# Antibody Fv variants against the nitrite reductase small subunit

The target is the small subunit of nitrite reductase (NADH), or possibly one domain of it. The binder is an antibody Fv. Every structure and every effect on binding described here is computed, and none has been measured.

Target sequence: MSFEKICHINDIIPGTGVCALVNGEQVAVFRPTEAEAVLAISNTDPYFQSNVLSRGLICEHQGELWVASPLKKQRFNLSTGLCMEDAQFSVKAYRAQVVNGDVEIAA

Starting Fv: VH: QVQLVQSGAEVKKPGASVKVSCKAFGYTFTDYYIHWVRQAPGQGLEWVGWISPDSGDTNYAQKFQGRVTMTRDTSISTAYMELSRLRSDDTAVYYCARQFKSATELDIWGQGTMVTVSS VL: DIQMTQSPSSVSASVGDRVTIACRASESYNDFVNWYQQRPGKAPQLLIYAASKLHSGVPSRFSGSGSGTDFTLTINSLQPEDFATYYCQQLQPRRITFGGGTKLEIK

Modelled complex:
């Protein structure tokens, strides 16, 4: 398992996400705040098999960050990939870091 | 009190079928997946599949595709696992266990049902 | 399908010892790794969920840690009732997998 640079932190608007292809996998990478910190999960909405989660709305629930899918609003934990509505539809979570401004994902 | 109670031990011949029941008490049956997990004598745990009691949706381990059918009766809070074309290596204790739909773990297990397949 | 490999397959220890049991996933997916204790002749019982969270009623001498592909269960100051078989388990899309188990025996 090794980290791959996907972009610079300034390429991600705070409060939003971007998508990247990492080792053949569609990854959604989120920057929740102004801080140089990122969270990453699969970009694929498991209900529809569509690569859309990076375009979802980031929300907070009970101290944890989630993304609501743009399709039917199911919510995925940005740290764990857990689907709030049904754990059987949870997605892969990726290790993500920012080093010297470089956003890096391990797939 | 929350519990899962399974049907009693079964002795079957090769080629037969067995149907094991798992009755839920003390909780809302349709809020939890029911998993079936078996354990051959002296062996580890092996996942067979799950059923959603709410929708009836199922998913089975590849090894059991075509031989296992999981069903439920929500009016009596009972899940069933039927395994057909039994062979001697199907001899095992079969457990049911629940998983809350928004959780990841199997928090309550049934007592197990011994199924013995012998000629 | 992700394979879960436990090591060691068995371990002998004395009351009061500290024991660590390892579980390795064949590839990184998520940290939904749970630990179960099975005493002889009994159904498994949940100990640890989400890699590190202690299930209600479980003694604090049990702890879990890990992420990615490497997960551990640690038992501090073994008690007579801790001699059992321990299993790790991972939640994956629409399925679960168990490790092969680790039998903890009294020395």

Residues are numbered sequentially along each chain, without an antibody numbering scheme.

The site is mostly loop, running from target Thr80 to Ala93, with Glu64 on a nearby strand. In the starting design, the heavy chain meets target Asp86, Ala87 and Gln88. The light chain shares Ala87 and covers the two ends of the stretch. Each round is compared with the baseline, the best design so far.

## Both chains along the target loop

Round 1 puts alanine in place of heavy-chain Tyr33 and arginine in place of light-chain Leu91. The predicted interaction with the target suffers. In the baseline, Tyr33 hydrogen-bonds to target Asp86 and lies against Asp86 and Gln88, while Leu91 rests on target Ala87. The variant cannot be placed reliably. Removing the ring or crowding a charge against a small nonpolar residue could each be responsible.

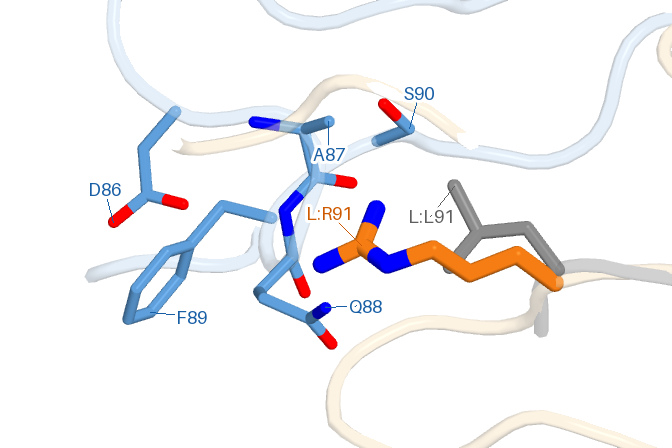
Arginine (orange) in place of light-chain Leu91 (gray), with the variant laid onto the earlier pose and target Asp86 to Ser90 in blue. Throughout, dashed lines are the polar contacts of just the one model drawn; only those that persist from model to model count as bonds in the text.

Round 2 combines leucine in place of heavy-chain Ser102, glutamate in place of light-chain Ser28 and histidine in place of light-chain Gln92. Together they push predicted binding downward. Ser102 originally grazes target Leu82, Met84 and Ala87, Gln92 brushes target Gln88, and the Ser28 backbone hydrogen-bonds to target Lys92. With no dependable structure for the variant, the cause stays open.

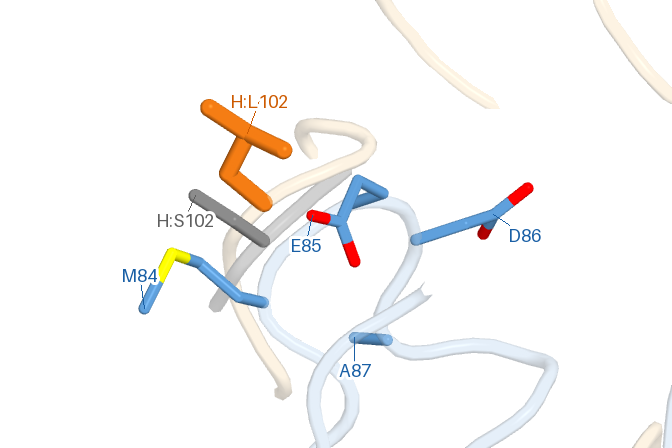
Leucine in place of heavy-chain Ser102, beside target Met84 to Ala87.

Round 3, leucine in place of light-chain Tyr29, is flagged as a possible no-op for predicted affinity. The tyrosine lies against target Val91 and Lys92 and makes a backbone-to-backbone hydrogen bond with Ala93. Leucine holds no lasting contact, but neighboring light-chain Asn30 gains hydrogen bonds to the backbone of target Thr80, Val91 and Ala93, which may compensate. The baseline keeps tyrosine.

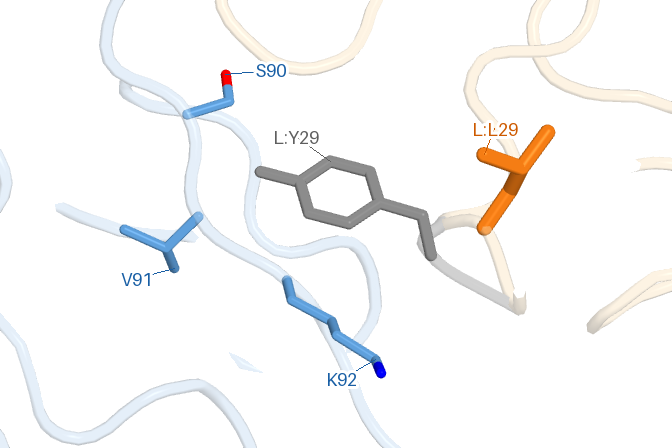
Leucine in place of light-chain Tyr29, with target Ser90, Val91 and Lys92.

Round 4 tries glutamate in place of heavy-chain Gln99. According to the model, it likely diminishes binding. The glutamine hydrogen-bonds to target Gln88, whereas the variant has no trustworthy placement. Glutamate has nearly the same shape, so chemistry is the likelier cause: it gives up the amide's hydrogen-bond donor and brings negative charge toward a loop already carrying target Glu85 and Asp86.

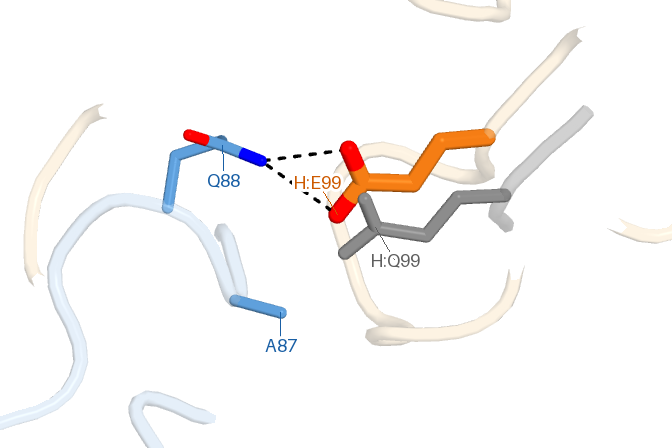
Glutamate in place of heavy-chain Gln99, near target Ala87 and Gln88.

Round 5 uses lysine in place of heavy-chain His35, asparagine in place of light-chain Phe32 and tyrosine in place of light-chain Arg94. On balance, the set is a non-event for predicted binding.

Lys35 turns a faint contact with target Gln88 into a hydrogen bond, while heavy-chain Gln99 loses its own. Tyr94 sits more firmly on target Phe89 than arginine does, but Asn32 only skims target Thr80 and Leu82, which the phenylalanine covers. Heavy-chain Ser102 also settles on target Met84, and light-chain Asn30 bonds to the target backbone. The gains and losses appear to cancel, and the set is not kept.

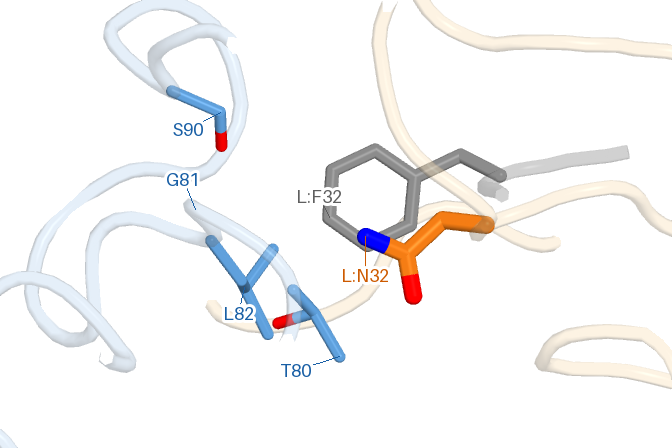
Asparagine in place of light-chain Phe32, with target Thr80, Gly81, Leu82 and Ser90.

Round 6 pairs valine in place of heavy-chain Ser102 with tryptophan in place of light-chain Tyr29. The modelled interaction suffers. The variant's position is too uncertain to show whether the larger ring can take over the tyrosine's seat on target Val91 and Lys92, or whether branched valine fits beside target Met84. The starting design remains the baseline.

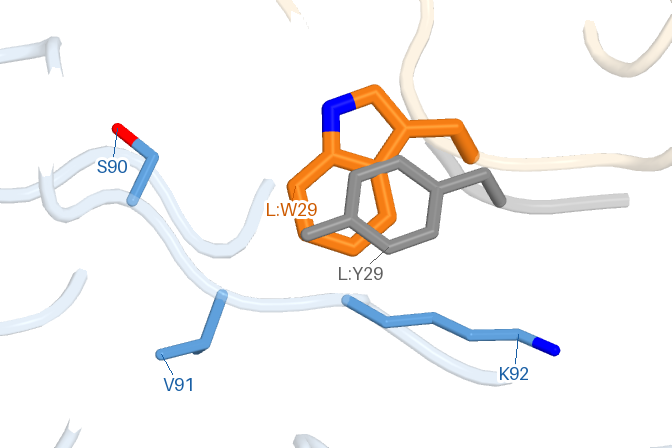
Tryptophan in place of light-chain Tyr29, beside target Ser90 to Lys92.

## CDR-H2 and CDR-L1

Round 7 puts lysine in place of heavy-chain Ser52, which pushes predicted binding upward. Serine makes no consistent contact with the target, while lysine forms a salt bridge with target Asp86. The long side chain presumably spans a gap that serine cannot, delivering a positive charge to the carboxylate. As the only substitution, Lys52 earns the credit, and it enters the baseline.

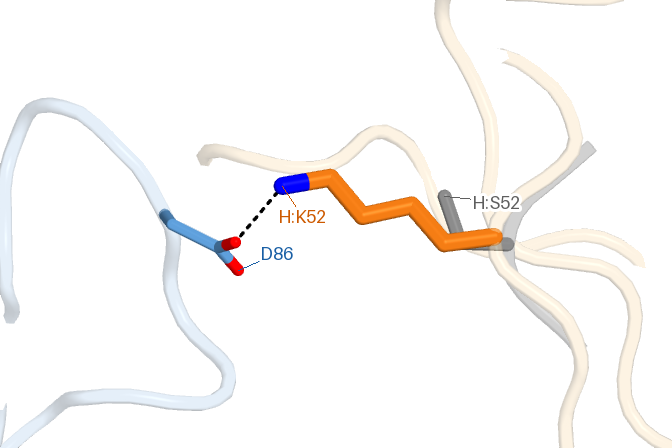
Lysine in place of heavy-chain Ser52, with target Asp86.

Round 8, proline in place of light-chain Tyr29, is flagged for a possible loss of predicted affinity. In this baseline the tyrosine hydrogen-bonds to the backbone of target Ser90 and leans on Lys92, and proline keeps neither contact. Light-chain Asn30 gains the same bonds as in round 3, but this time light-chain Leu91 leaves target Ala87, and the backbones of light-chain Arg94 and Arg95 release target Gln88. Proline's constrained backbone may shift how the light chain sits, a cost leucine seems to avoid. It is dropped.

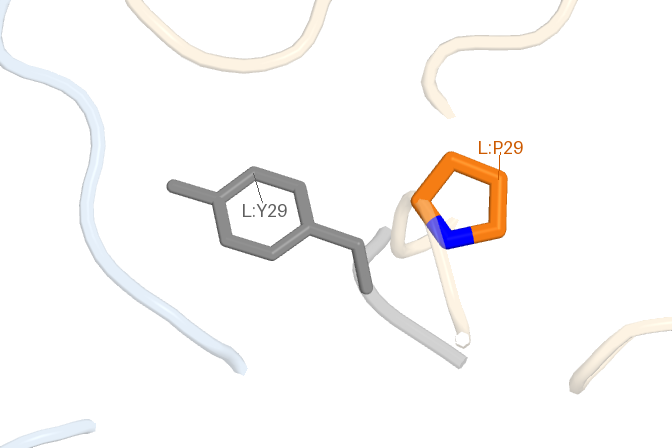
Proline in place of light-chain Tyr29, with the old binder laid onto the new pose and no target residue near enough to draw.

## The CDRs around target Ala87 and Gln88

Round 9 brings arginine in place of heavy-chain Gln99 and glutamate in place of heavy-chain Ala103. The model indicates that the pair likely enhances binding. Arginine keeps the hydrogen bond to target Gln88 and also lies against that residue. The light-chain backbone gains a bond to Gln88 at Gln92 and loses one at Arg94. Position 103 only grazes target Ala87 either way, so the contacts point toward arginine, although the round does not isolate it. Both substitutions are carried forward.

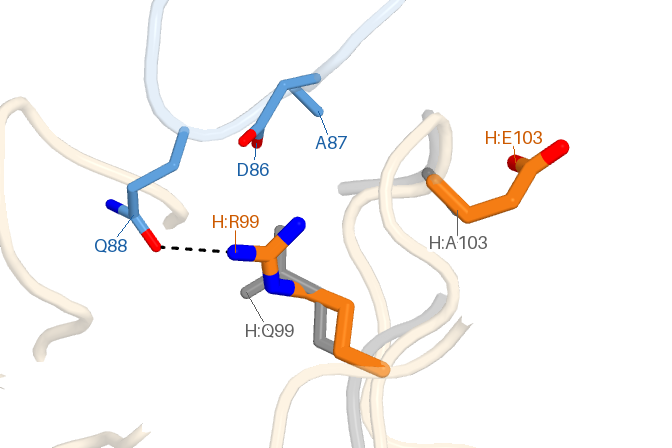
Arginine in place of heavy-chain Gln99 and glutamate in place of heavy-chain Ala103, near target Asp86 to Gln88.

Round 10 has glutamine in place of heavy-chain Arg99, tryptophan in place of heavy-chain Lys101 and leucine in place of light-chain Gln92. This reads as a loss for predicted binding. Gln99 still hydrogen-bonds to target Gln88 but lacks arginine's packing, and Leu92 loses the backbone bond to the same residue. Light-chain Tyr29 also lets go of target Ser90.

Trp101 preserves the backbone pairing with target Ala87 and adds contact with Glu85, while light-chain Arg94 engages target Gln88 and Phe89. These additions apparently fall short, perhaps because two positive charges disappear near an acidic loop. The baseline stands.

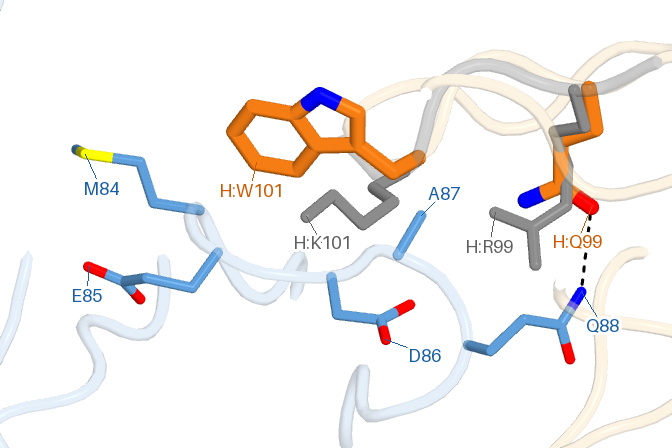
Tryptophan in place of heavy-chain Lys101 and glutamine in place of heavy-chain Arg99, with target Met84 to Gln88.

Round 11 combines alanine in place of heavy-chain Glu103, phenylalanine in place of light-chain Tyr29 and tyrosine in place of light-chain Leu91. The predicted interaction benefits. Tyr91 retains leucine's contact with target Ala87 and adds hydrogen bonds to the backbone of Ala87 and Gln88. Phe29, lacking a hydroxyl, loses the bond to target Ser90 but stays against Val91 and Lys92, and light-chain Asn30 bonds to the backbone of target Thr80 and Val91. Position 103 remains marginal.

Target Gln88 changes partners, losing hydrogen bonds with heavy-chain Arg99 and light-chain Gln92, while its packing against heavy-chain Tyr33 gives way to a hydrogen bond. No single substitution can be credited, and all three join the baseline.

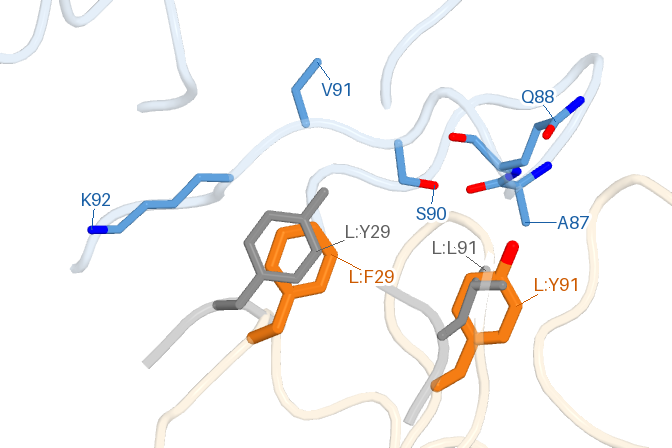
Phenylalanine in place of light-chain Tyr29 and tyrosine in place of light-chain Leu91, with target Ala87, Gln88 and Ser90 to Lys92.

Round 12 puts alanine in place of heavy-chain Arg99, histidine in place of heavy-chain Ser102 and alanine in place of light-chain Arg94. The combination pushes predicted binding sharply downward. In the baseline, Ser102 nestles against target Met84, while both arginines make only glancing contact. The variant yields no reliable complex, so contacts cannot explain the size of the drop. Crowding at position 102 and lost positive charge are both plausible. Nothing is kept.

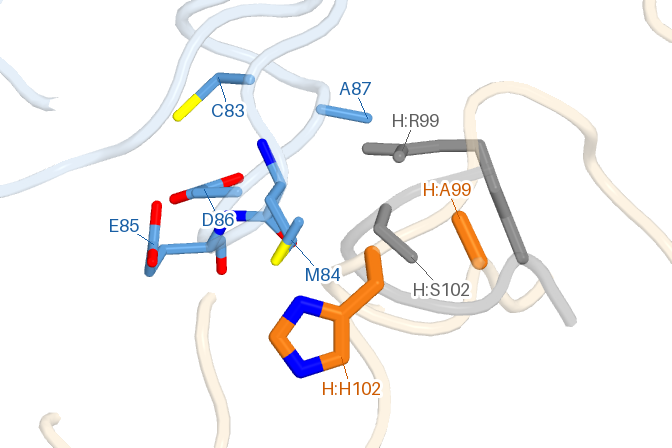
Histidine in place of heavy-chain Ser102 and alanine in place of heavy-chain Arg99, beside target Cys83 to Ala87.

Round 13, phenylalanine in place of light-chain Tyr91, is flagged as possibly neutral for computed affinity. The hydrogen bonds to the target backbone vanish, but the ring rests on target Ala87 and Gln88. Heavy-chain Arg99 regains its hold on Gln88, and heavy-chain Tyr33 trades its bond to that residue for packing. The hydroxyl therefore looks dispensable, perhaps because its neighbors adjust. Tyr91 stays in the baseline.

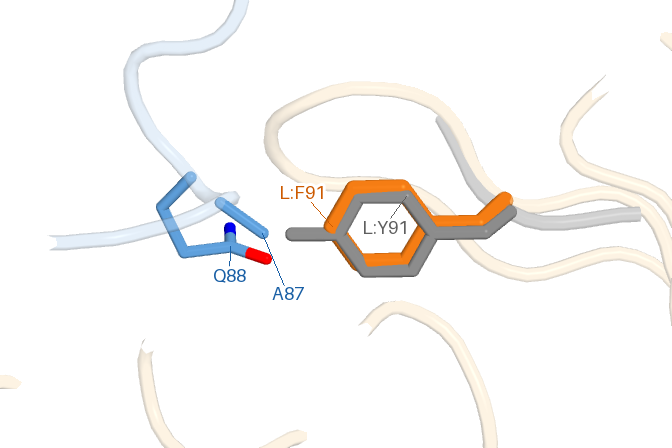
Phenylalanine in place of light-chain Tyr91, with target Ala87 and Gln88.

## CDR-H2, CDR-H3 and CDR-L3 along target Leu82 to Gln88

Round 14 tries asparagine in place of heavy-chain Lys52 and methionine in place of heavy-chain Ser102. By the model's account, this likely diminishes binding. Short, neutral asparagine loses the salt bridge to target Asp86 and finds no stable substitute. Methionine lies against target Met84, as serine already does. Given round 7, the missing bridge is the likelier cause, and the baseline is unchanged.

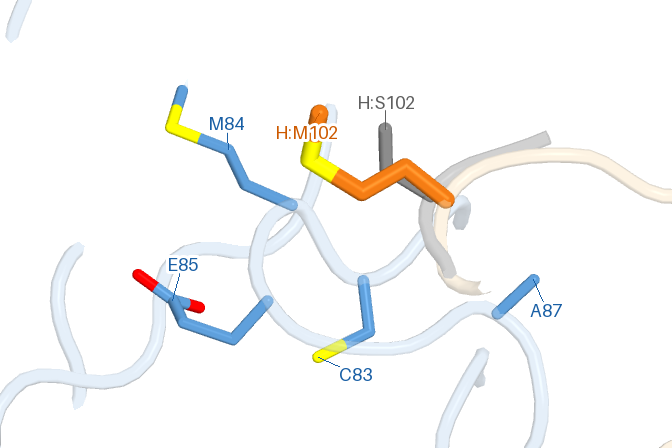
Methionine in place of heavy-chain Ser102, near target Cys83, Met84, Glu85 and Ala87.

Round 15 uses serine in place of heavy-chain Lys52 and histidine in place of light-chain Pro93. The pair amounts to a large loss for predicted binding and is discarded. The salt bridge to target Asp86 and the proline's contact with target Gln88 both go, and neither new residue engages steadily. Light-chain Arg94 picks up contact with Gln88, but light-chain Asn30 loses its hold on target Thr80, Lys92 and Ala93. The disturbance seems to spread well beyond the substituted positions.

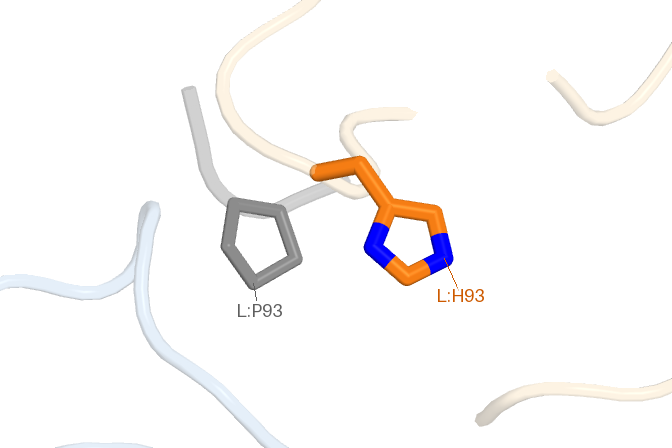
Histidine in place of light-chain Pro93, with the old binder laid onto the new pose and no target residue within drawing range.

Round 16 pairs tryptophan in place of heavy-chain Thr104 with histidine in place of light-chain Pro93. The predicted interaction suffers badly. In the baseline, Thr104 just reaches target Leu82 and Pro93 sits against target Gln88. The variant cannot be positioned with confidence and is set aside. His93 is common to this drop and the previous one, which makes it a suspect, though the bulky tryptophan could also be responsible.

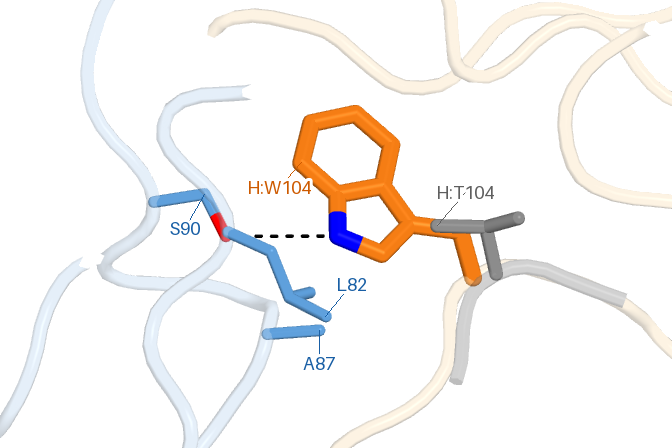
Tryptophan in place of heavy-chain Thr104, with target Leu82, Ala87 and Ser90.

Round 17 puts glutamine in place of heavy-chain Lys52 and methionine in place of heavy-chain Lys101. Together they push modelled binding steeply downward. Gln52 loses the salt bridge, while Met101 keeps the backbone pairing with target Ala87 and lies against Asp86. Light-chain Phe29 gains a backbone bond with target Ala93, but light-chain Asn30 loses contacts with target Thr80, Val91 and Lys92. Removing both lysines probably leaves the acidic part of the loop poorly complemented. Neither substitution is kept.

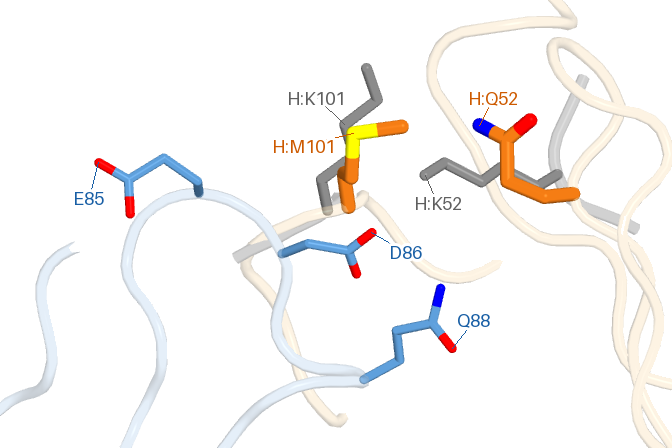
Methionine in place of heavy-chain Lys101 and glutamine in place of heavy-chain Lys52, with target Glu85, Asp86 and Gln88.

## The whole interface

The best design is the baseline from round 11. It differs from the start at heavy-chain Lys52 and Arg99 and light-chain Phe29 and Tyr91. Its predicted binding is far better than the starting design's, and its interface is modelled with moderate confidence.

Final Fv: VH: QVQLVQSGAEVKKPGASVKVSCKAFGYTFTDYYIHWVRQAPGQGLEWVGWIKPDSGDTNYAQKFQGRVTMTRDTSISTAYMELSRLRSDDTAVYYCARRFKSATELDIWGQGTMVTVSS VL: DIQMTQSPSSVSASVGDRVTIACRASESFNDFVNWYQQRPGKAPQLLIYAASKLHSGVPSRFSGSGSGTDFTLTINSLQPEDFATYYCQQYQPRRITFGGGTKLEIK

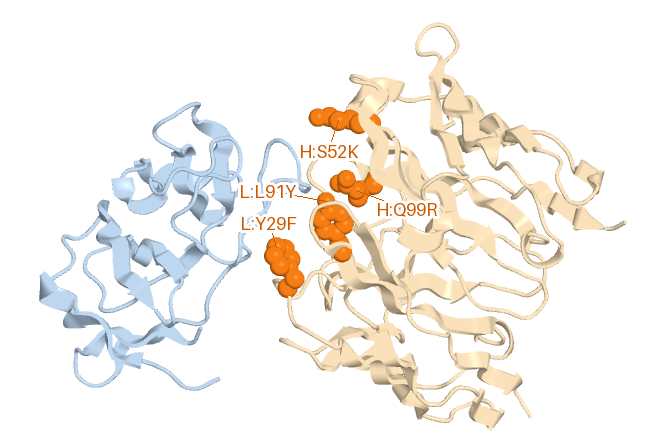
The final complex, with the target in pale blue, the binder in pale orange and side chains that differ from the start as orange spheres.

The predictions favor positive charge facing the target's acidic loop. The clearest case is heavy-chain Lys52, long enough to reach target Asp86. Heavy-chain position 99 takes arginine or glutamine better than glutamate. Heavy-chain Lys101 pairs with target Ala87 through its backbone, and its charge may also help, although no round tests that alone.

Around target Ala87 and Gln88, the favored design presents rings: heavy-chain Tyr33 and Trp50, light-chain Pro93, and tyrosine at light-chain position 91, where phenylalanine does about as well. At the ends of the loop, light-chain Phe29 and Phe32 supply packing while light-chain Asn30 hydrogen-bonds to the target backbone. Position 29 also tolerates leucine.

The predictions argue most directly against glutamate at heavy-chain position 99, proline at light-chain position 29 and giving up heavy-chain Lys52. More tentatively, since these appear only in combinations, they disfavor histidine at light-chain position 93 and side chains larger than serine at heavy-chain position 102.